Client: The target is a cold-shock protein from Rhodococcus, possibly just one domain of it: MRIADRRNFLHHREMTSRGVVRFWKREDGWGAIDCVQTPGGCWVHFSEVEIDGFRALDPGQEVDFEWQKPTGAVEGFAFVATQVRPVQAD
The starting nanobody, numbered sequentially, is: QVQLQESGGGLVQPGGSLRLSCAASGSISNISHTGWYRQDPGKGRELVALISRKGWTSYAGSVKGRFTISRDNAKNTVYLEMSSLKPEDTAVYYCNARFGKSGFGGEHFWGQGTQVTVSS

Predicted starting complex, target first:
Amino acid sequence: MRIADRRNFLHHREMTSRGVVRFWKREDGWGAIDCVQTPGGCWVHFSEVEIDGFRALDPGQEVDFEWQKPTGAVEGFAFVATQVRPVQAD
Amino acid sequence: QVQLQESGGGLVQPGGSLRLSCAASGSISNISHTGWYRQDPGKGRELVALISRKGWTSYAGSVKGRFTISRDNAKNTVYLEMSSLKPEDTAVYYCNARFGKSGFGGEHFWGQGTQVTVSS
């Protein structure tokens, strides 16, 4: 058997990016992520934060996330995060 | 408040190497992460390398494999080691330190910038 039948990865996957939370506005439920793949920063809404309980982030927190580049800016950001997951700490 | 002082820029031939330094002083324990940015005249600053509080590093695709960001906590200094330099790396390089304090917009500080020129 050739390994060529591993072609399920040839349908491509969305790449997971890693970044660091720039700031978080607890009263408004949104913030921004610094990431080299999202120049200028990436906007994140609490609804995309994958945490049990109260969905919030903290500045300096490392996160894994996906993102989109919508037609218009959101709060001045050209990139919008989805599926934001905190990087596990010890 | 944090003060950042950059050094190490200069004129170098294509394929050459430089090491940039960003020395931090003041309330540096509050820094959440540090990044190196670069800027061409008339353009915005672009993030090229990032180091987190825990030491995780990340690089823009255009510099990955050629640039290395590192931190010496004893000297409170962040470095950018640049190798295999290309003419397109010519820019003013800035370091930026972000505070971990929560708030609207987050506090951050820039260094003065150091010119890197790569030309034959």
């Amino acid at each position: 058997m050739r390994i060529a039948d591993r072609r399920n990865f040839l349908h491509h996957r969305e790449m997971t990016s890693r970044g660091v939370v720039r700031f978080w506005k607890r009263e408004d439920g949104w913030g921004a992520i610094d990431c080299v793949q999202t120049p200028g920063g990436c906007w994140v809404h609490f609804s995309e934060v994958e945490i049990d309980g109260f969905r919030a982030l903290d500045p300096g927190q490392e996160v894994d996330f996906e993102w989109q580049k919508p037609t218009g800016a959101v709060e001045g950001f050209a990139f919008v995060a989805t599926q934001v997951r905190p990087v596990q700490a010890d | 408040q944090v003060q950042l002082q950059e050094s190490g820029g200069g004129l170098v031939q294509p394929g050459g190497s430089l090491r940039l330094s960003c020395a931090a002083s003041g309330s540096i324990s509050n820094i959440s992460h540090t990044g190196w940015y670069r800027q061409d005249p008339g353009k915005g600053r672009e993030l090229v390398a990032l180091i987190s509080r825990k030491g995780w590093t990340s690089y823009a695709g255009s510099v990955k494999g050629r640039f290395t960001i590192s931190r010496d906590n004893a000297k409170n200094t962040v470095y950018l080691e640049m190798s295999s330099l290309k003419p397109e790396d010519t820019a003013v390089y800035y370091c930026n330190a972000r505070f971990g304090k929560s708030g609207f917009g987050g506090e951050h500080f820039w260094g003065q910038g150091t010119q890197v020129t790569v030309s034959s």

Consultant: All the structures and binding outcomes here are computed predictions, with no measured affinities behind them.

Client: What does S32N/Y59Q/G105R do to the nanobody?

Consultant: It ranks lower than the starting design, which stays the running best. The original residues only brush the target: S32 in CDR1 at P59 and G60, Y59 in CDR2 at V36, and G105 in CDR3 at F23. The variant has no reliable pose, so its new contacts are unknown.

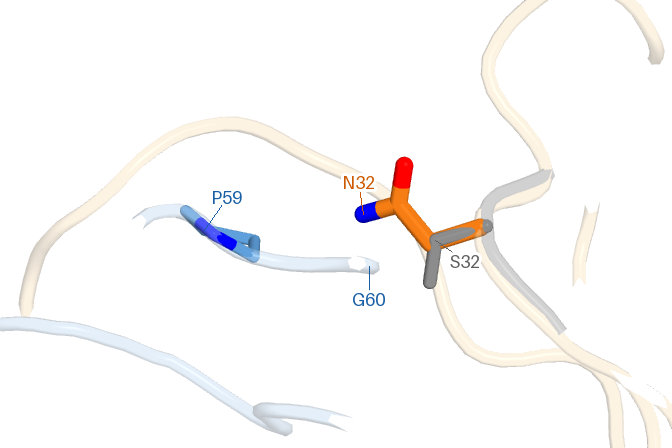
Binder edit S32N near target P59 and G60, with the old side chain gray, the new one orange and target residues blue. Here and below, any dashes link polar atoms that lie close in one sampled model; a bond that most other predictions lack is treated as absent in the text.

Client: And R53K/Y59F/G105L?

Consultant: Predicted affinity falls sharply, and the binding position becomes uncertain. R53 in CDR2 has no lasting target contact, and Y59F removes only a hydroxyl. Leucine may crowd the target's F23 or restrict a loop that needs glycine's flexibility, but no edit is isolated.

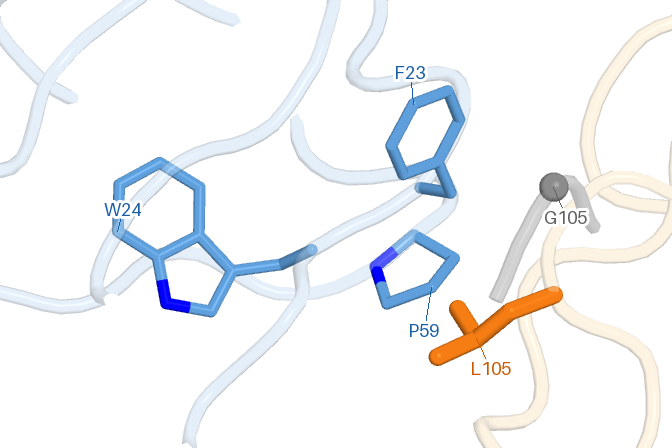
Binder edit G105L, overlaid on the earlier pose, with target F23, W24 and P59.

Client: How does S58Y/S102D/G103S fare?

Consultant: It ranks much lower, with no dependable pose. S58 in CDR2 grazes the target's V36, while CDR3's S102 skims target W24 and P59, and G103 skims W24. A bulky ring or a new charge might fit poorly beside these largely nonpolar groups.

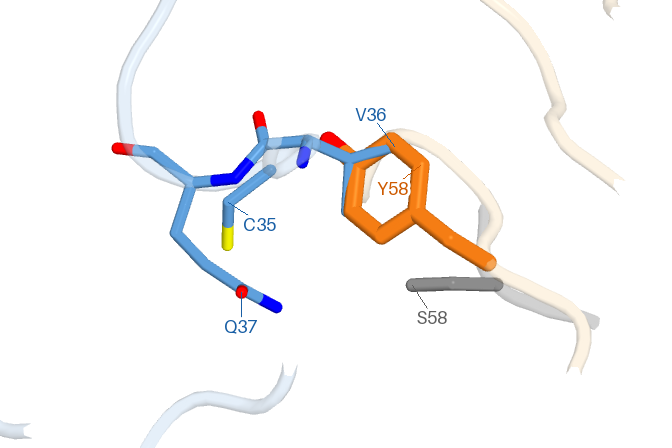
Binder edit S58Y, overlaid on the earlier pose, with target C35, V36 and Q37.

Client: What about S102V alone?

Consultant: It is predicted to impair binding severely, and the model cannot settle on a complex. Valine looks a reasonable partner for the target's W24 and P59, but it branches close to the backbone and lacks serine's hydroxyl. I infer that this spot needs a small polar residue, light though its contacts are.

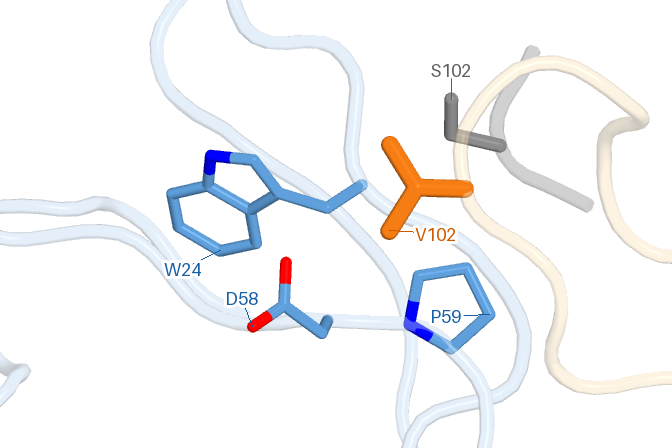
Binder edit S102V with target W24, D58 and P59.

Client: What happens with R98D/S102F/G106L?

Consultant: The variant is far less likely to bind, by the model, and has no clear placement. R98 in CDR3 forms a salt bridge with the target's D34 and lies against its R22, despite their like charges. Aspartate would suit R22 but repel D34. The step also replaces the sensitive S102 and adds bulk at G106, which brushes target F23, so the cause is unclear.

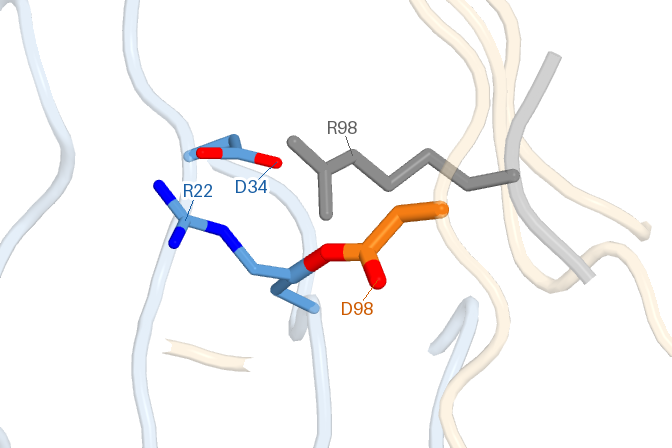
Binder edit R98D with target R22 and D34.

Client: And W56R by itself?

Consultant: Predicted affinity drops steeply. W56 in CDR2 rests across the target's R18, G19, V20 and E62, whereas the arginine variant finds no trustworthy pose. Arginine could in principle pair with E62, but it gives up a broad hydrophobic face and brings positive charge near R18. This patch seems to prefer a greasy ring.

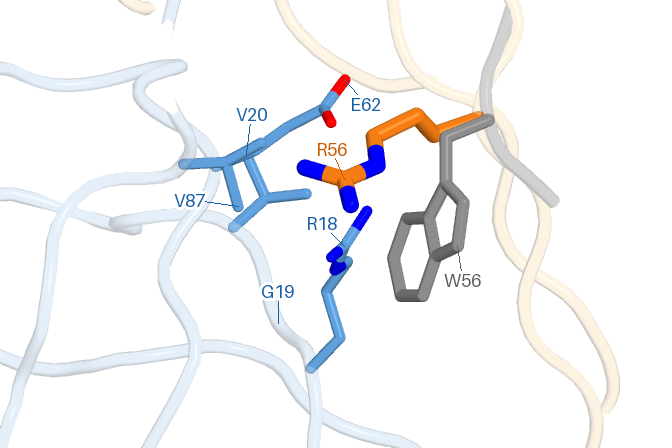
Binder edit W56R, overlaid on the earlier pose, with target R18, G19, V20, E62 and V87.

Client: Where does S52H/S58G/R98A land?

Consultant: Far below the running best, with its pose unresolved. S52 in CDR2 sits against the target's E62 and hydrogen-bonds to it, an arrangement histidine may be too large to keep. Alanine at 98 cannot bridge to target D34, and S58G trims a marginal contact with target V36. Either polar loss could matter.

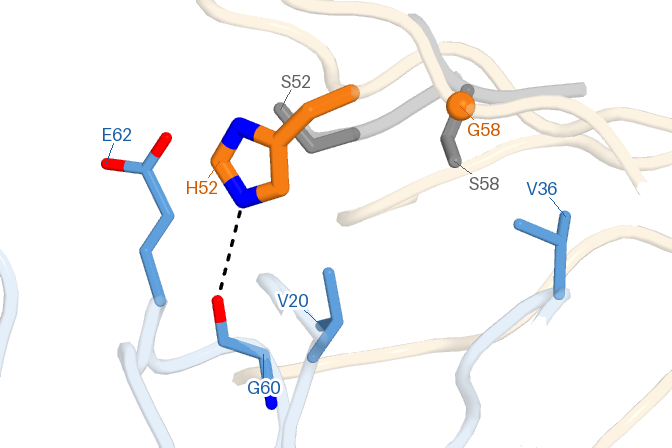
Binder edits S52H and S58G with target V20, V36, G60 and E62.

Client: What comes of L50G/S52M/G105M?

Consultant: It is predicted to be very harmful, and no convincing complex emerges. Glycine removes the CDR2 side chain that L50 lays against the target's D34. Methionine at 52 lacks the hydroxyl that bonds to target E62, and at 105 it adds bulk near target F23. Any of these might contribute.

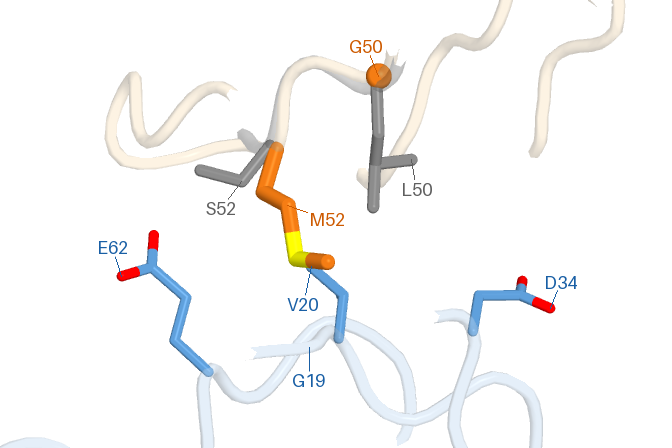
Binder edits S52M and L50G, overlaid on the earlier pose, with target G19, V20, D34 and E62.

Client: How about H33R/R53G/R98D?

Consultant: That ranks far lower and cannot be placed reliably. H33 in CDR1 leans on the target's V20 and hydrogen-bonds to its D34, so this step replaces both of D34's polar partners, along with the noncontacting R53. An arginine at 33 apparently does not make up for the combined changes.

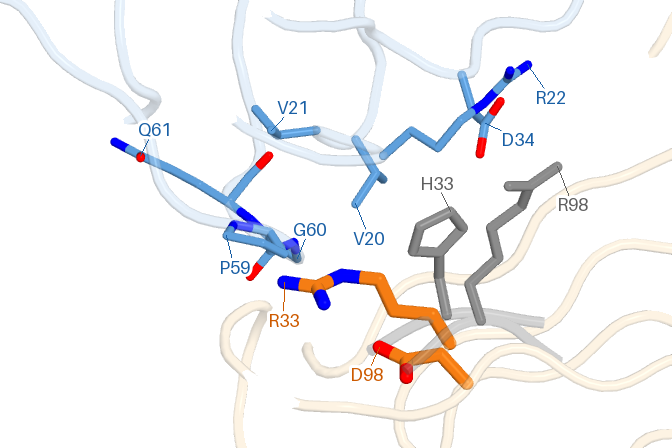
Binder edits H33R and R98D, overlaid on the earlier pose, with target V20, R22, D34 and nearby residues.

Client: And S58F/F99L/G100L?

Consultant: Predicted affinity falls a long way, leaving the pose in doubt. S58 only grazes target V36, and CDR3's F99 and G100 only graze target P59. Extra bulk at 58 or 100 may not fit, though such faint contacts explain little.

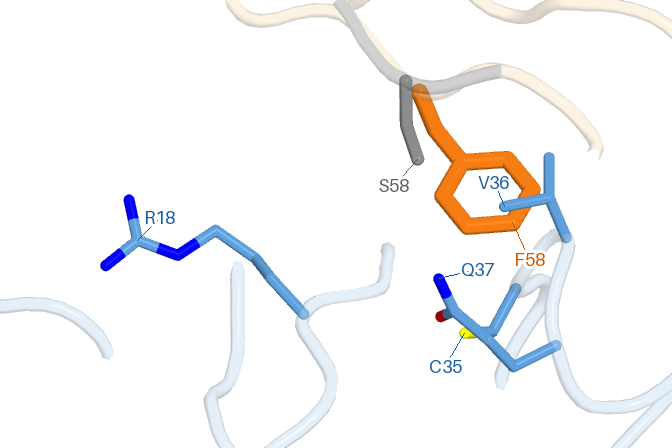
Binder edit S58F, overlaid on the earlier pose, with target R18, C35, V36 and Q37.

Client: What does H33M/K54L/Y59L give?

Consultant: A design much less likely to bind, by the model, and without a settled pose. Methionine could still cover the target's V20 but cannot replace histidine's hydrogen bond to D34. K54L removes a CDR2 positive charge at the fringe of target E62, and Y59L alters a slight contact with target V36. Lost polar pairing is a plausible cause.

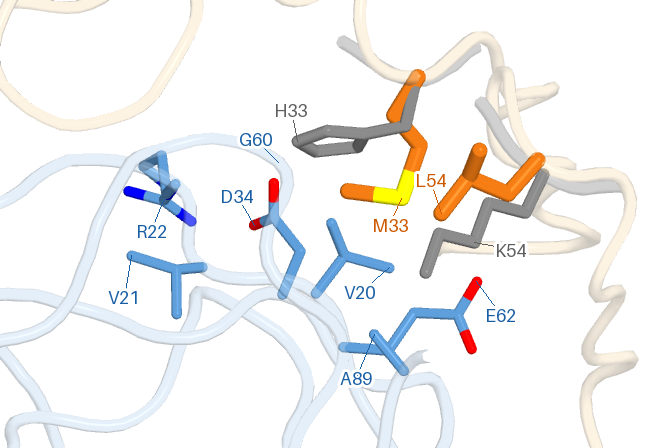
Binder edits H33M and K54L, overlaid on the earlier pose, with target V20, D34, E62 and nearby residues.

Client: What about L50V/S58V/R98E?

Consultant: It is predicted to impair binding greatly, again with no firm placement. L50V shortens a side chain touching the target's D34, and R98E swaps D34's salt-bridge partner for a like charge. S58V adds branching near target V36. Every R98 replacement so far fares badly, though always alongside other edits.

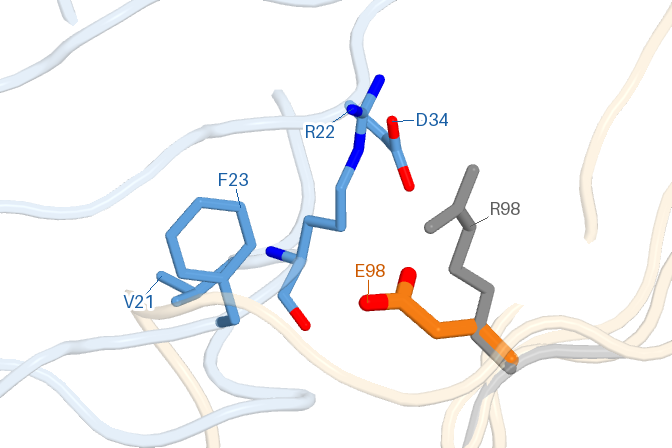
Binder edit R98E, overlaid on the earlier pose, with target V21, R22, F23 and D34.

Client: And F104S?

Consultant: It ranks higher and becomes the running best. Neither phenylalanine nor serine holds a steady target contact at this CDR3 position, so contacts do not explain the gain. A small polar residue may simply suit the loop better.

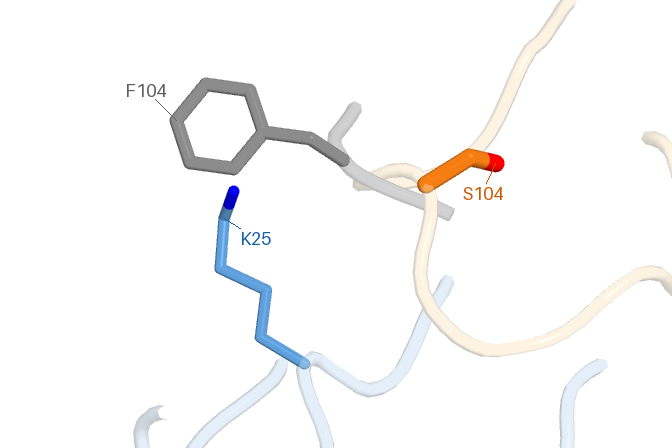
Binder edit F104S with target K25.

Client: On that background, what does K54R/W56F/S58G do?

Consultant: Predicted affinity rises, and all three edits join the running best. Where K54 just reaches the target's E62, R54 forms a salt bridge with it and rests against target A89. F56 keeps tryptophan's contacts with target R18, V20 and E62 but loses G19, and G58 still grazes target V36. The salt bridge is an appealing explanation, but the edits share the credit.

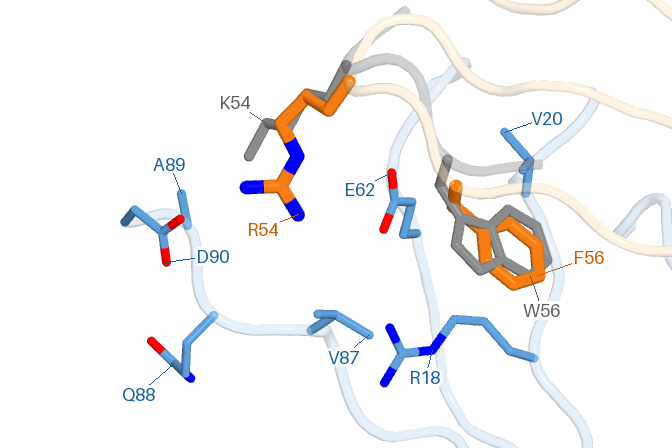
Binder edits W56F and K54R with target R18, V20, E62, V87 and A89, among others.

Client: How does G100A/G103S/H108Q compare?

Consultant: It is predicted to improve binding, and these CDR3 edits are carried forward too. A100 brushes the target's P59 as glycine does, and position 108 has no steady contact either way. By this stage G103 makes a backbone-to-backbone hydrogen bond with target W24, which S103 reduces to a light touch. The contacts therefore offer no reason for the gain. G103S and S58G both appear in earlier losing steps, showing that a poor combination need not condemn each edit in it.

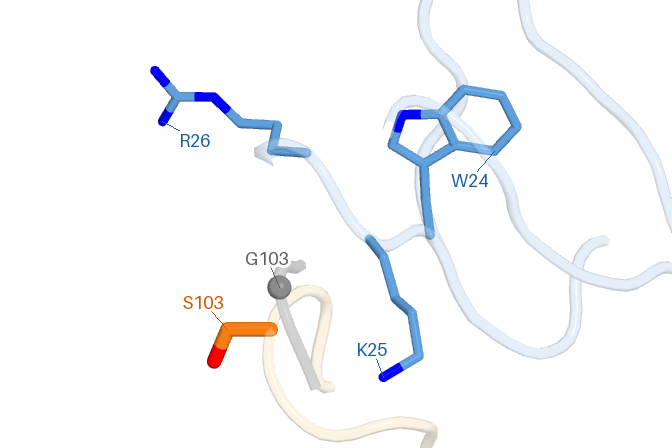
Binder edit G103S with target W24, K25 and R26.

Client: And F56H/F99V/A100V?

Consultant: It ranks far lower, so the running best stands. H56 meets the target's R18 and E62 just as F56 now does, and V100 still skims target P59. V99 loses phenylalanine's faint contact, now with target R22. Those changes seem too small for the drop; a more polar ring or branched residues in CDR3 may be responsible.

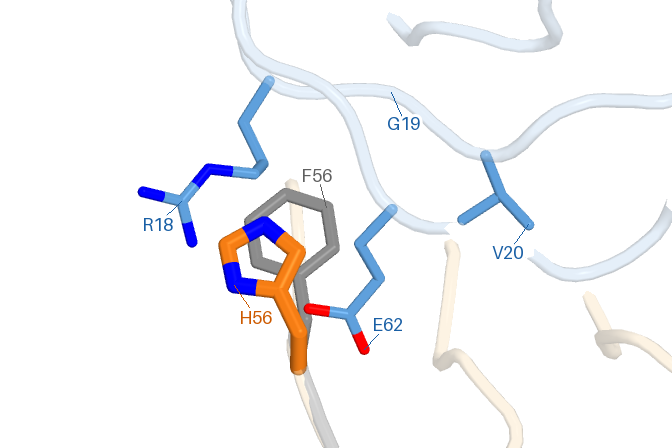
Binder edit F56H with target R18, G19, V20 and E62.

Client: Which design is best overall?

Consultant: The one carrying K54R/W56F/S58G/G100A/G103S/F104S/H108Q, which ranks far above the start and has a confidently predicted interface: QVQLQESGGGLVQPGGSLRLSCAASGSISNISHTGWYRQDPGKGRELVALISRRGFTGYAGSVKGRFTISRDNAKNTVYLEMSSLKPEDTAVYYCNARFAKSSSGGEQFWGQGTQVTVSS

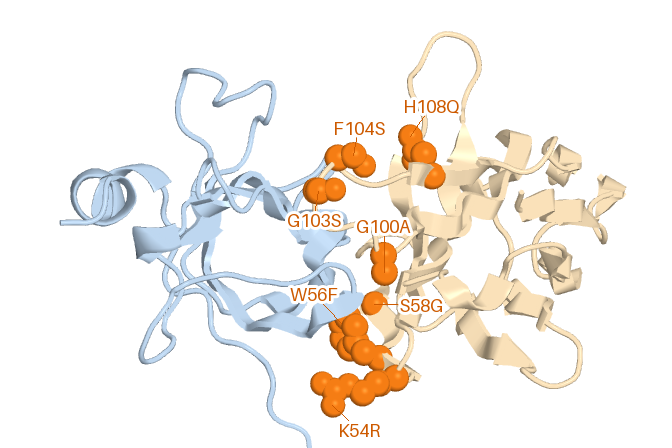
The whole final complex, with the target pale blue, the binder pale orange and side chains that differ from the start as orange spheres.

Client: So what does this target want from a binder?

Consultant: The predictions favor polar partners for two acidic residues on its strands, with hydrophobic contacts around them. Target D34 takes a hydrogen bond from binder H33, a salt bridge from R98 and cover from L50, while target E62 takes a hydrogen bond from the small S52. Binder H33 also rests on target V20, and framework L47 on target V36.

At binder position 56, they favor phenylalanine or tryptophan against target R18 and E62. Arginine suits 54, although in the final complex it hydrogen-bonds to the backbone of target V87 instead of bridging to E62. In CDR3, they favor serine at 102, now nestled against target P59, and serine over phenylalanine at 104.

The clearest things to avoid are W56R and S102V, each predicted to be very harmful alone. On evidence from combined edits only, the predictions also discourage replacing H33, L50, S52 or R98, and putting bulky side chains at binder positions 58, 100 or 105.